The target is an AsnC/Lrp ligand binding domain-containing transcription regulator from an Actinomycetota bacterium, possibly a single domain of it.

Target sequence: MKAYILINAGLGIVSDVLDDLRKIDEIKSANSTIGPYDIIALIESSDLSSLGNTIVQKIQKVPGVSKTLTCMIIE

Starting antibody Fv, with heavy and light chains each numbered sequentially: VH: QITLKESGPTLVKPTQTLTLTCTVSGFSLTEHRVHWIRQPPGKALEWLGVIYPKGGKQYNAAFMSRLTITKDNSKNQVVLTMNNMDPVDTATYYCARAAEMSRTLDYWGQGTLVTVSS VL: DIQMTQSPSSLSASVGDRVTITCKASQDIVNDLAWYQQKPGKAPKLLIYDASNLHTGVPDRFSGSGYGTDFTFTISSLQPEDIATYFCQQGFRDPLTFGQGTKLEIK

Here is the predicted structure of the unmutated complex.
Amino acid sequence: MKAYILINAGLGIVSDVLDDLRKIDEIKSANSTIGPYDIIALIESSDLSSLGNTIVQKIQKVPGVSKTLTCMIIE
Amino acid sequence: QITLKESGPTLVKPTQTLTLTCTVSGFSLTEHRVHWIRQPPGKALEWLGVIYPKGGKQYNAAFMSRLTITKDNSKNQVVLTMNNMDPVDTATYYCARAAEMSRTLDYWGQGTLVTVSS
Amino acid sequence: DIQMTQSPSSLSASVGDRVTITCKASQDIVNDLAWYQQKPGKAPKLLIYDASNLHTGVPDRFSGSGYGTDFTFTISSLQPEDIATYFCQQGFRDPLTFGQGTKLEIK
């Protein structure tokens, strides 16, 4: 299953946060964006439990990540 | 052997600018964040700020108007500059390395006591 | 900012005693809590990260547990060299914040 994770980071650190996010295996892509969120990441997990663990234990622990919003991909 | 060492003046007069240098060894400033933390005598540790591998910075809002963190990757140096020092800024100042992909501080310098008095 | 409240502020125990220190976060920090040991005149030394994981080289008499807002640090059998102040630190959000410390003495 796939989701977009909308991520906010602190001003001036987006490039460093991107580098760290891209080290996470479940993240298939991550890009900086112009808009209400700084980064959009595409993640893929085997099930909902694994997805939640990736968000809480990996993505949210990346230094500089201040806020995440999960958008489940239905198609 | 991962080491960090703070150096600079130990006595500063009120209103003066403090400049401290953290010299690191055993790791690359292009791969690890370095934090500055202080501890006033007999009080809790206070986080001052962090510099990221690509030079991004975050500061504690309480200090951000007078605080600057810079680095020179080739010299293995991280520099703290704090303007308009006041006696309440008397503290031991530490630099510390963050663990990879974490805000946990796995290696600290020995610290340097900075006294602010007239 | 996330406030970290430690208790007790000081305690006195005998060699061999089990010692427990608690730390409470003002909001949910998941398991993003570290414990440090600080001896007089020295820098803090990392003991435990992610609430329960021992840092490299830390004796196994030290342990930690907790999730969310309530965290516990334990020394299973107090040794003379464990005289220090112990601090918790949350790493969930900037600014990093520290507990006020627990001064541990041997009686």

All structures and binding outcomes here are computed, and none has been measured.

With the starting Fv as the template, the first mutant is heavy Y52→R + heavy Q58→L + heavy R103→L. Heavy Y52 lies against target I13, D16 and P63 and hydrogen-bonds to the G64 backbone. Heavy Q58 touches target I13, while heavy R103 meets target P63 and the V65 backbone. Computationally, the mutant binds far less favorably than the template. No reliable pose emerges, so the cause is unresolved.

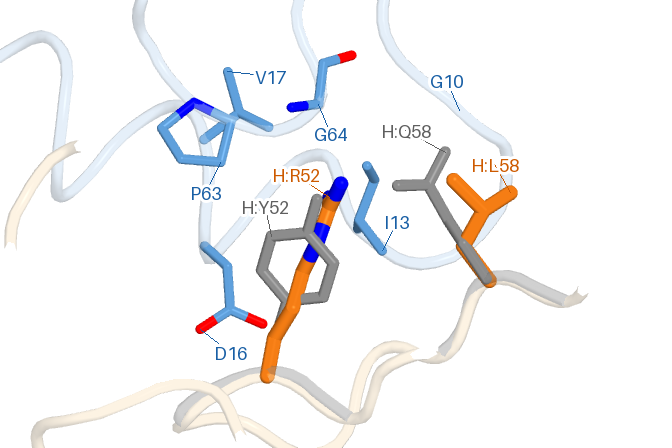
Heavy Y52→R + heavy Q58→L superposed on the template near target I13, D16 and P63, with old side chains gray, new ones orange and target residues blue. Only one of the repeated predictions is pictured each time, with dashes for its possible hydrogen bonds; the text goes by what most predictions agree on, which may be fewer bonds.

In heavy K54→R + light F92→L, the original lysine contacts target S15 and D16 and forms a salt bridge with D19, while the phenylalanine grazes target Q60. The pair seems to leave predicted affinity intact. Arginine keeps the salt bridge, plausibly making it an equivalent cation, although hydrogen bonds to target S15 and, from light R93, to target S66 disappear.

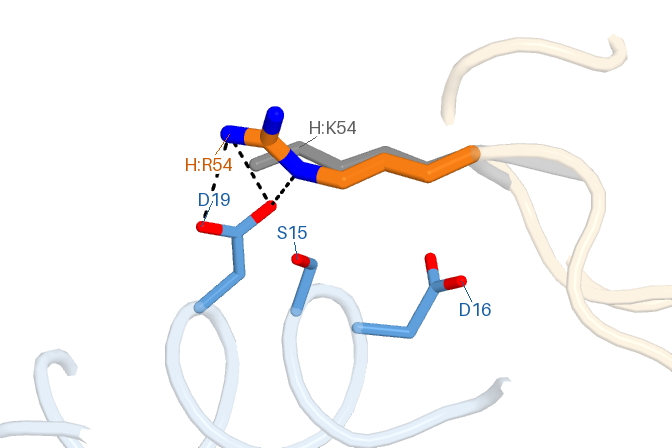
Heavy K54→R beside target S15, D16 and D19.

Heavy E100→D + heavy M101→D replaces a glutamate paired with target K23 and a methionine resting on target D20, K23 and I24. The predicted verdict is a large loss. Heavy D100 makes no lasting contact, perhaps being too short, and heavy D101 trades packing for probable repulsion from target D20.

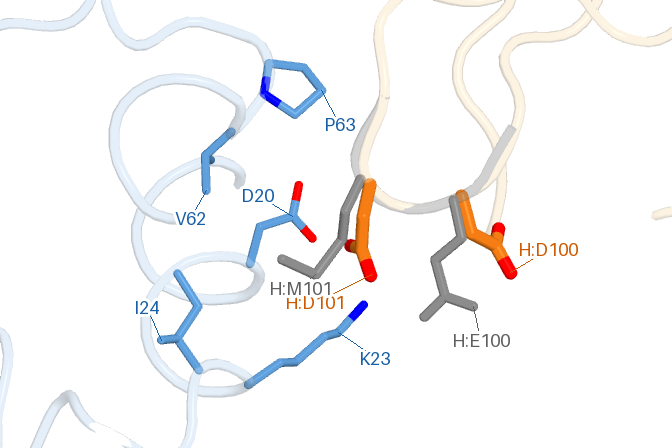
Heavy E100→D + heavy M101→D near target D20, K23 and I24.

Heavy R33→K + heavy K54→Y + heavy A98→G alters the salt-bridge partners of target D20 and D19, along with a noncontacting alanine. In prediction, this binder greatly underperforms the template. Weaker pairing with the acidic patch may contribute, but the pose is too uncertain to tell.

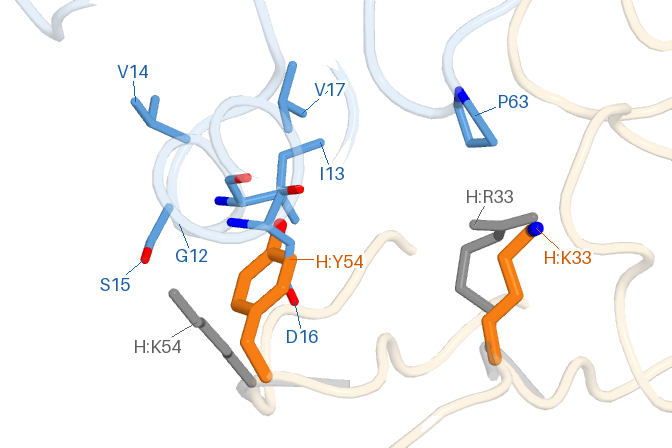
Heavy R33→K + heavy K54→Y superposed on the template near target S15, D16 and P63.

Heavy Y52→I + heavy M101→F exchanges the ring covering target I13, D16 and P63 and the flexible chain beside target I24. Modelled binding is much less favorable than the template's. The mutant cannot be placed reliably. Both replacements are hydrophobic, suggesting that hydrophobicity alone is insufficient at one or both sites.

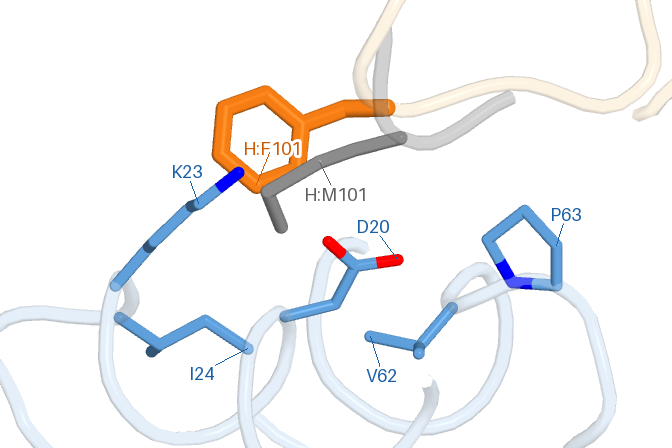
Heavy M101→F superposed on the template near target D20, K23 and I24.

Heavy R33→I + heavy R103→W removes two arginines that flank target P63 and bond to target D20 and the V65 backbone, respectively. The changes appear to diminish predicted affinity. Both new residues still touch target P63, but those polar bonds are gone. Reduced charge near target D20 or the bulk of tryptophan could be responsible.

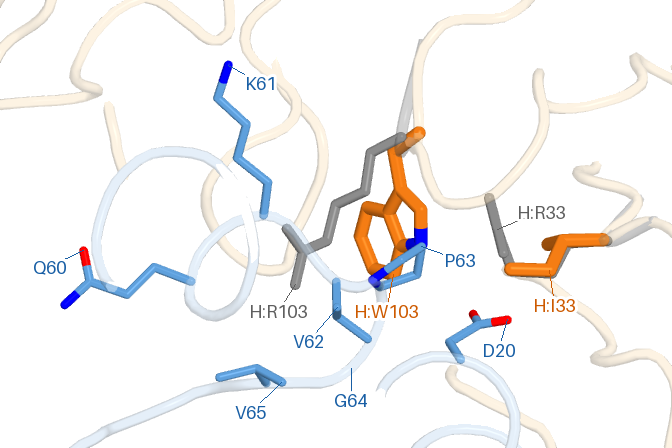
Heavy R33→I + heavy R103→W around target D20, P63 and V65.

Heavy K54→R + light H55→F changes the partner of target D19 and a histidine with no stable target contact. The computed verdict is neutral. Arginine again preserves the salt bridge and phenylalanine stays clear of the target, consistent with a largely unaltered interface.

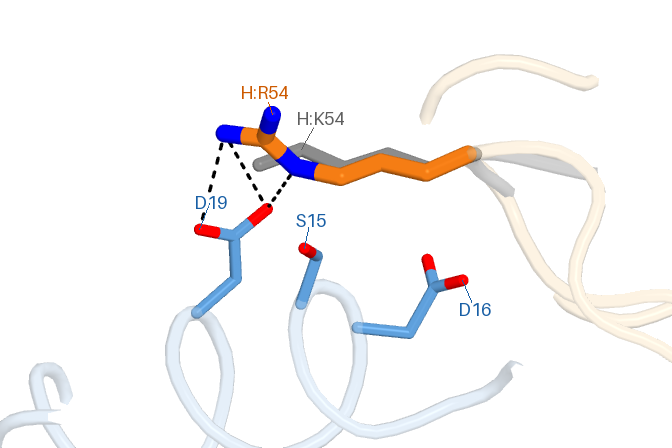
Heavy K54→R with target S15, D16 and D19.

Heavy K54→Y + light V30→I + light D94→L affects the lysine at target D19, a valine against target V56 and a noncontacting aspartate. This binder is predicted to fall far short of the template. Without a dependable pose, contacts cannot explain the drop.

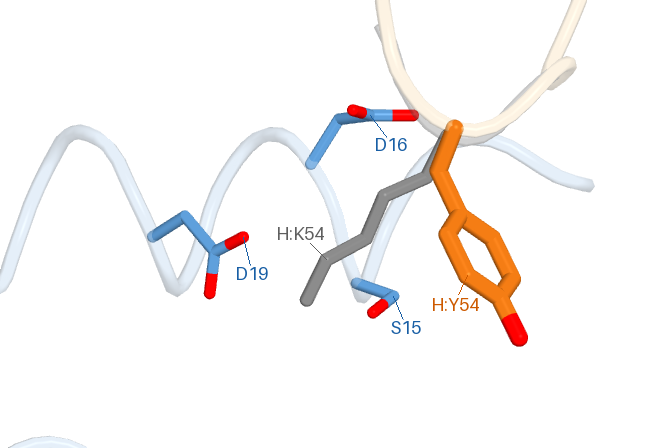
Heavy K54→Y superposed on the template beside target S15, D16 and D19.

Heavy K54→Y + heavy E100→A replaces the charged partners of target D19 and K23. Computationally, binding compares very unfavorably with the template's. Tyrosine fits against target S15, D16 and D19 and hydrogen-bonds to D19, whereas alanine makes no steady contact and light R93 releases target S66. Losing two salt bridges together is a likely cause, though their shares cannot be separated.

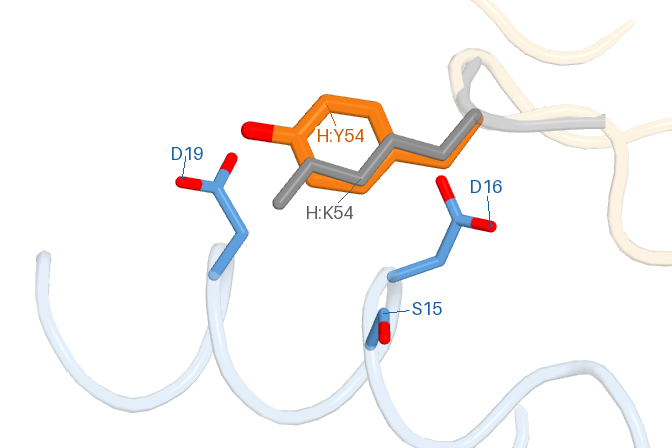
Heavy K54→Y beside target S15, D16 and D19.

In heavy S102→T + light V30→L, the original serine skims target P63 and the valine touches target V56. Predicted affinity seems unaffected. Threonine remains peripheral, leucine also reaches target K61, and light Y67 and light R93 gain hydrogen bonds to target Q57 and the Q60 backbone, respectively. These added contacts bring no evident benefit.

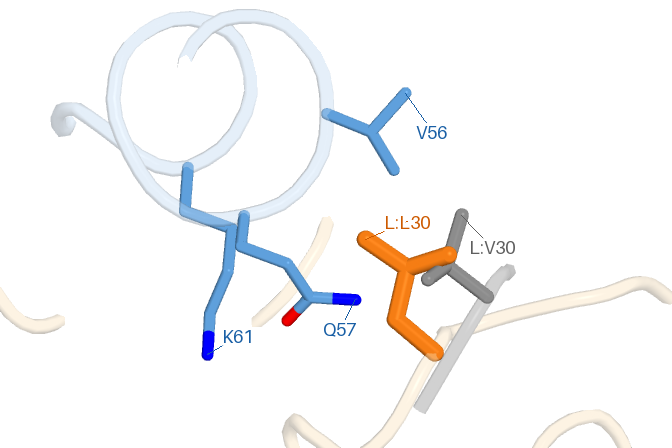
Light V30→L near target V56, Q57 and K61.

Heavy S102→M + light R93→S changes the same serine and an arginine hydrogen-bonded to the target S66 backbone. The predicted verdict is neutral. Methionine only brushes target P63 and light S93 loses contact, which suggests that this hydrogen bond is dispensable.

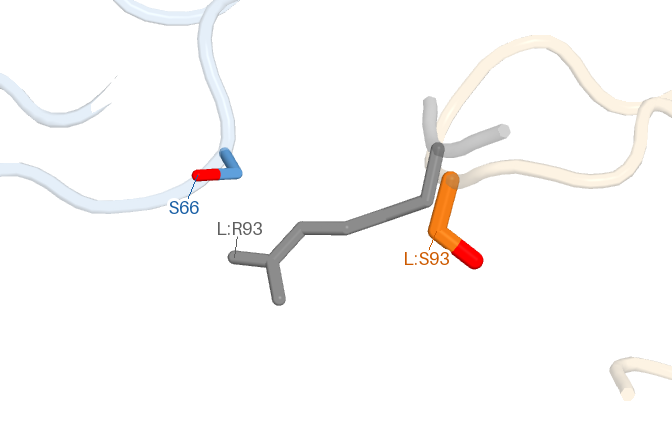
Light R93→S beside target S66.

Heavy K54→Y + light N31→Q + light D50→Q alters the partner of target D19 and two residues holding target K61, by a hydrogen bond and a salt bridge respectively. The modelled binder performs far below the template. Its placement is uncertain, but removing countercharges for both target D19 and K61 may be costly.

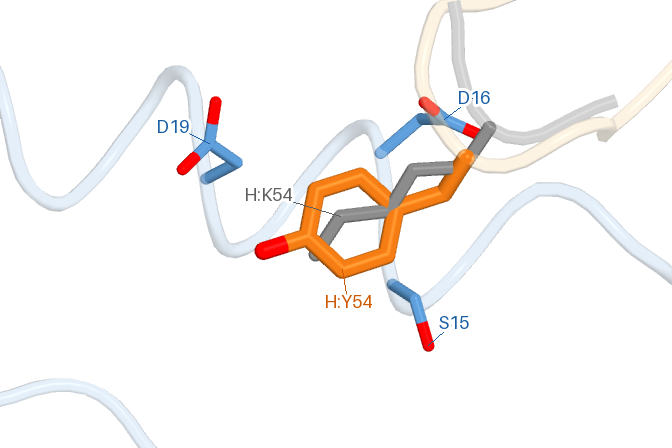
Heavy K54→Y with target S15, D16 and D19.

Heavy P53→R + heavy K54→D + heavy M101→R replaces a proline grazing target D16, the lysine at target D19 and the methionine against target K23 and I24. Computed binding is far less favorable than the template's. No trustworthy pose results, although an acid near target D16 and D19 and a cation near target K23 could both be repelled.

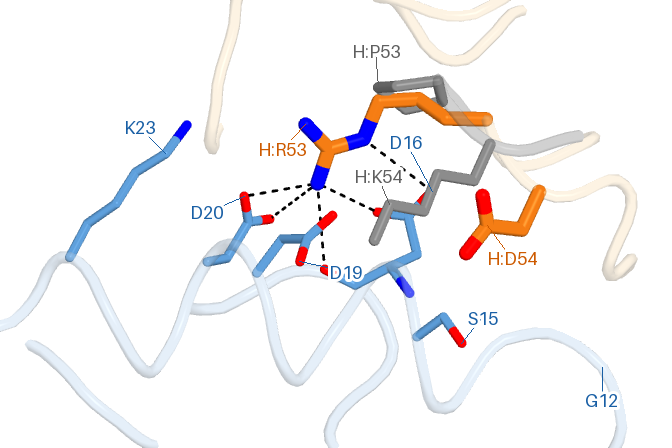
Heavy P53→R + heavy K54→D near target D16, D19 and D20.

Heavy Y52→R + heavy R103→L + light F92→E changes the residues bonded to the target G64 and V65 backbones, plus the phenylalanine near target Q60. The combination seems to diminish predicted affinity sharply. Heavy R52 still touches target I13 and D16 but bonds to the P63 backbone instead. Heavy L103 rests on target P63, and light E92 stays marginal. Loss of the aromatic ring against proline is one plausible cause.

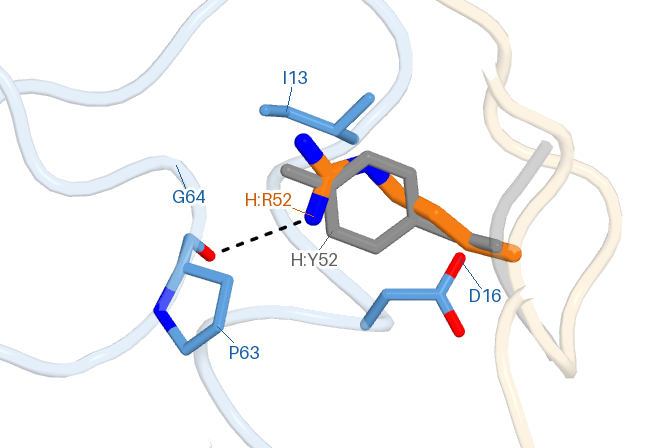
Heavy Y52→R among target I13, D16, P63 and G64.

Heavy Y52→A + heavy M101→E removes the tyrosine over target P63 and the methionine along target D20, K23 and I24. The computed verdict is a large loss. Alanine no longer reaches target P63 or G64. Heavy E101 takes target K23 from heavy E100, leaves target I24 and sits close to target D20. Lost packing and charge repulsion probably outweigh a salt bridge that merely changes hands.

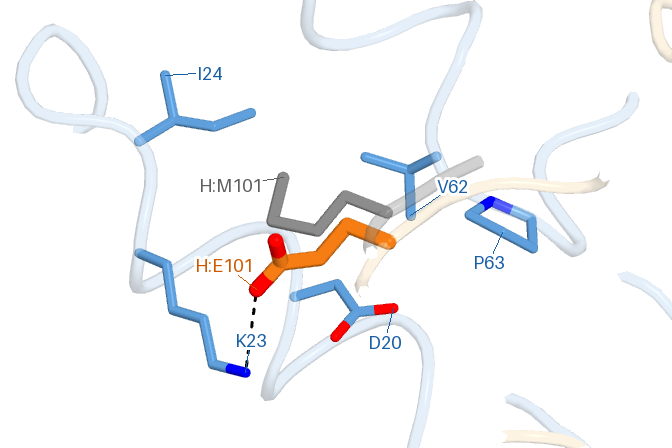
Heavy M101→E near target D20, K23 and I24.

Heavy K54→R + light V30→I + light F92→L revisits the residues beside target D19, V56 and Q60. This binder is predicted to outperform the template and replaces it, carrying all three changes forward. Arginine keeps the salt bridge, isoleucine lies against target V56, and leucine brushes target Q60 and K61. The other two changes were neutral as a pair, so light I30 appears to help in this background, perhaps through a snugger hydrophobic fit, though the contacts show little difference.

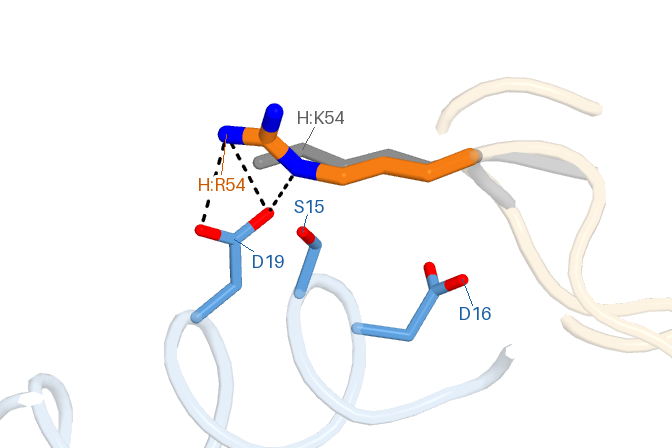
Heavy K54→R next to target S15, D16 and D19.

Heavy R103→N + light D94→T replaces an arginine that now only rests on target P63 and an aspartate without stable contact. Computationally, the mutant binds more favorably and becomes the template, retaining both changes. Asparagine still touches target P63, and threonine remains out of contact. The heavy G56 backbone gains a hydrogen bond to target D16, and light R93 settles against target S66. The loops may seat better, but neither change can be credited alone.

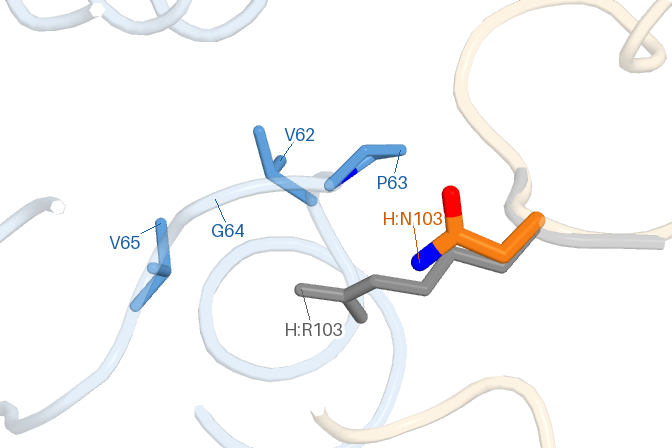
Heavy R103→N beside target V62, P63, G64 and V65.

Heavy R54→S + light I30→L + light R93→K alters the partner of target D19, the isoleucine on target V56 and K61, and an arginine bonded to the target Q60 and V65 backbones. The changes seem to leave predicted affinity intact, and the template is kept. Serine gives up the salt bridge but hydrogen-bonds to target D16, leucine meets target Q57 and K61, and lysine makes no steady contact. The bridge to target D19 therefore appears dispensable here, perhaps offset by the new hydrogen bond.

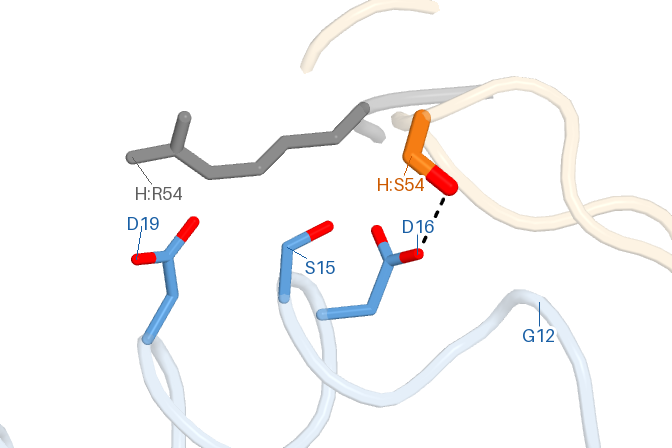
Heavy R54→S near target S15, D16 and D19.

The best design overall carries heavy K54→R + heavy R103→N + light V30→I + light F92→L + light D94→T. It is predicted to bind far better than the starting Fv, with a confidently modelled interface.

Final sequence: VH: QITLKESGPTLVKPTQTLTLTCTVSGFSLTEHRVHWIRQPPGKALEWLGVIYPRGGKQYNAAFMSRLTITKDNSKNQVVLTMNNMDPVDTATYYCARAAEMSNTLDYWGQGTLVTVSS VL: DIQMTQSPSSLSASVGDRVTITCKASQDIINDLAWYQQKPGKAPKLLIYDASNLHTGVPDRFSGSGYGTDFTFTISSLQPEDIATYFCQQGLRTPLTFGQGTKLEIK

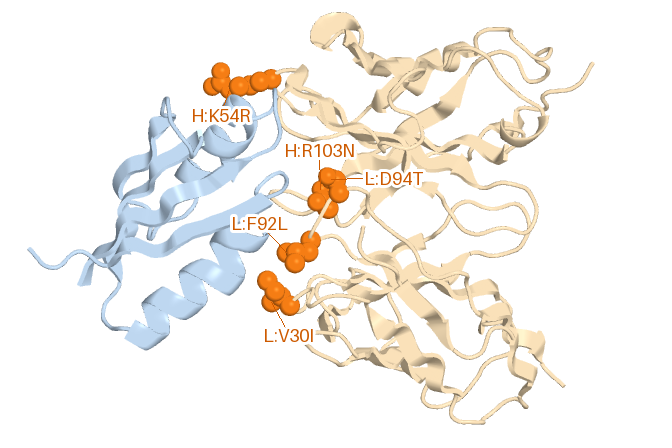
The final complex, with the target pale blue, the binder pale orange and side chains that differ from the start as orange spheres.

The predictions favor a binder that surrounds target P63 and complements the charges nearby. Tyrosine at heavy 52 covers target I13, D16 and P63 and bonds to the G64 backbone. Methionine at heavy 101 lies along target D20, K23 and I24, and glutamate at heavy 100 reaches target K23. Heavy R33 and heavy Q58 add packing, while light N31 and light D50 hold target K61. Every mutant altering these positions fares worse in prediction, although none isolates a single change.

The favored combination also has a compact asparagine at heavy 103, aliphatic residues at light 30 and light 92, and threonine at light 94. Heavy 54 accepts arginine or lysine, and serine in the one background examined, while heavy 102 and light 93 appear tolerant. The predictions argue against an acid at heavy 101 beside target D20, shortening heavy E100 and removing the heavy Y52 ring. Tyrosine or aspartate at heavy 54 and large hydrophobic residues at heavy 103 also warrant caution, as they occur only in combinations predicted to bind worse.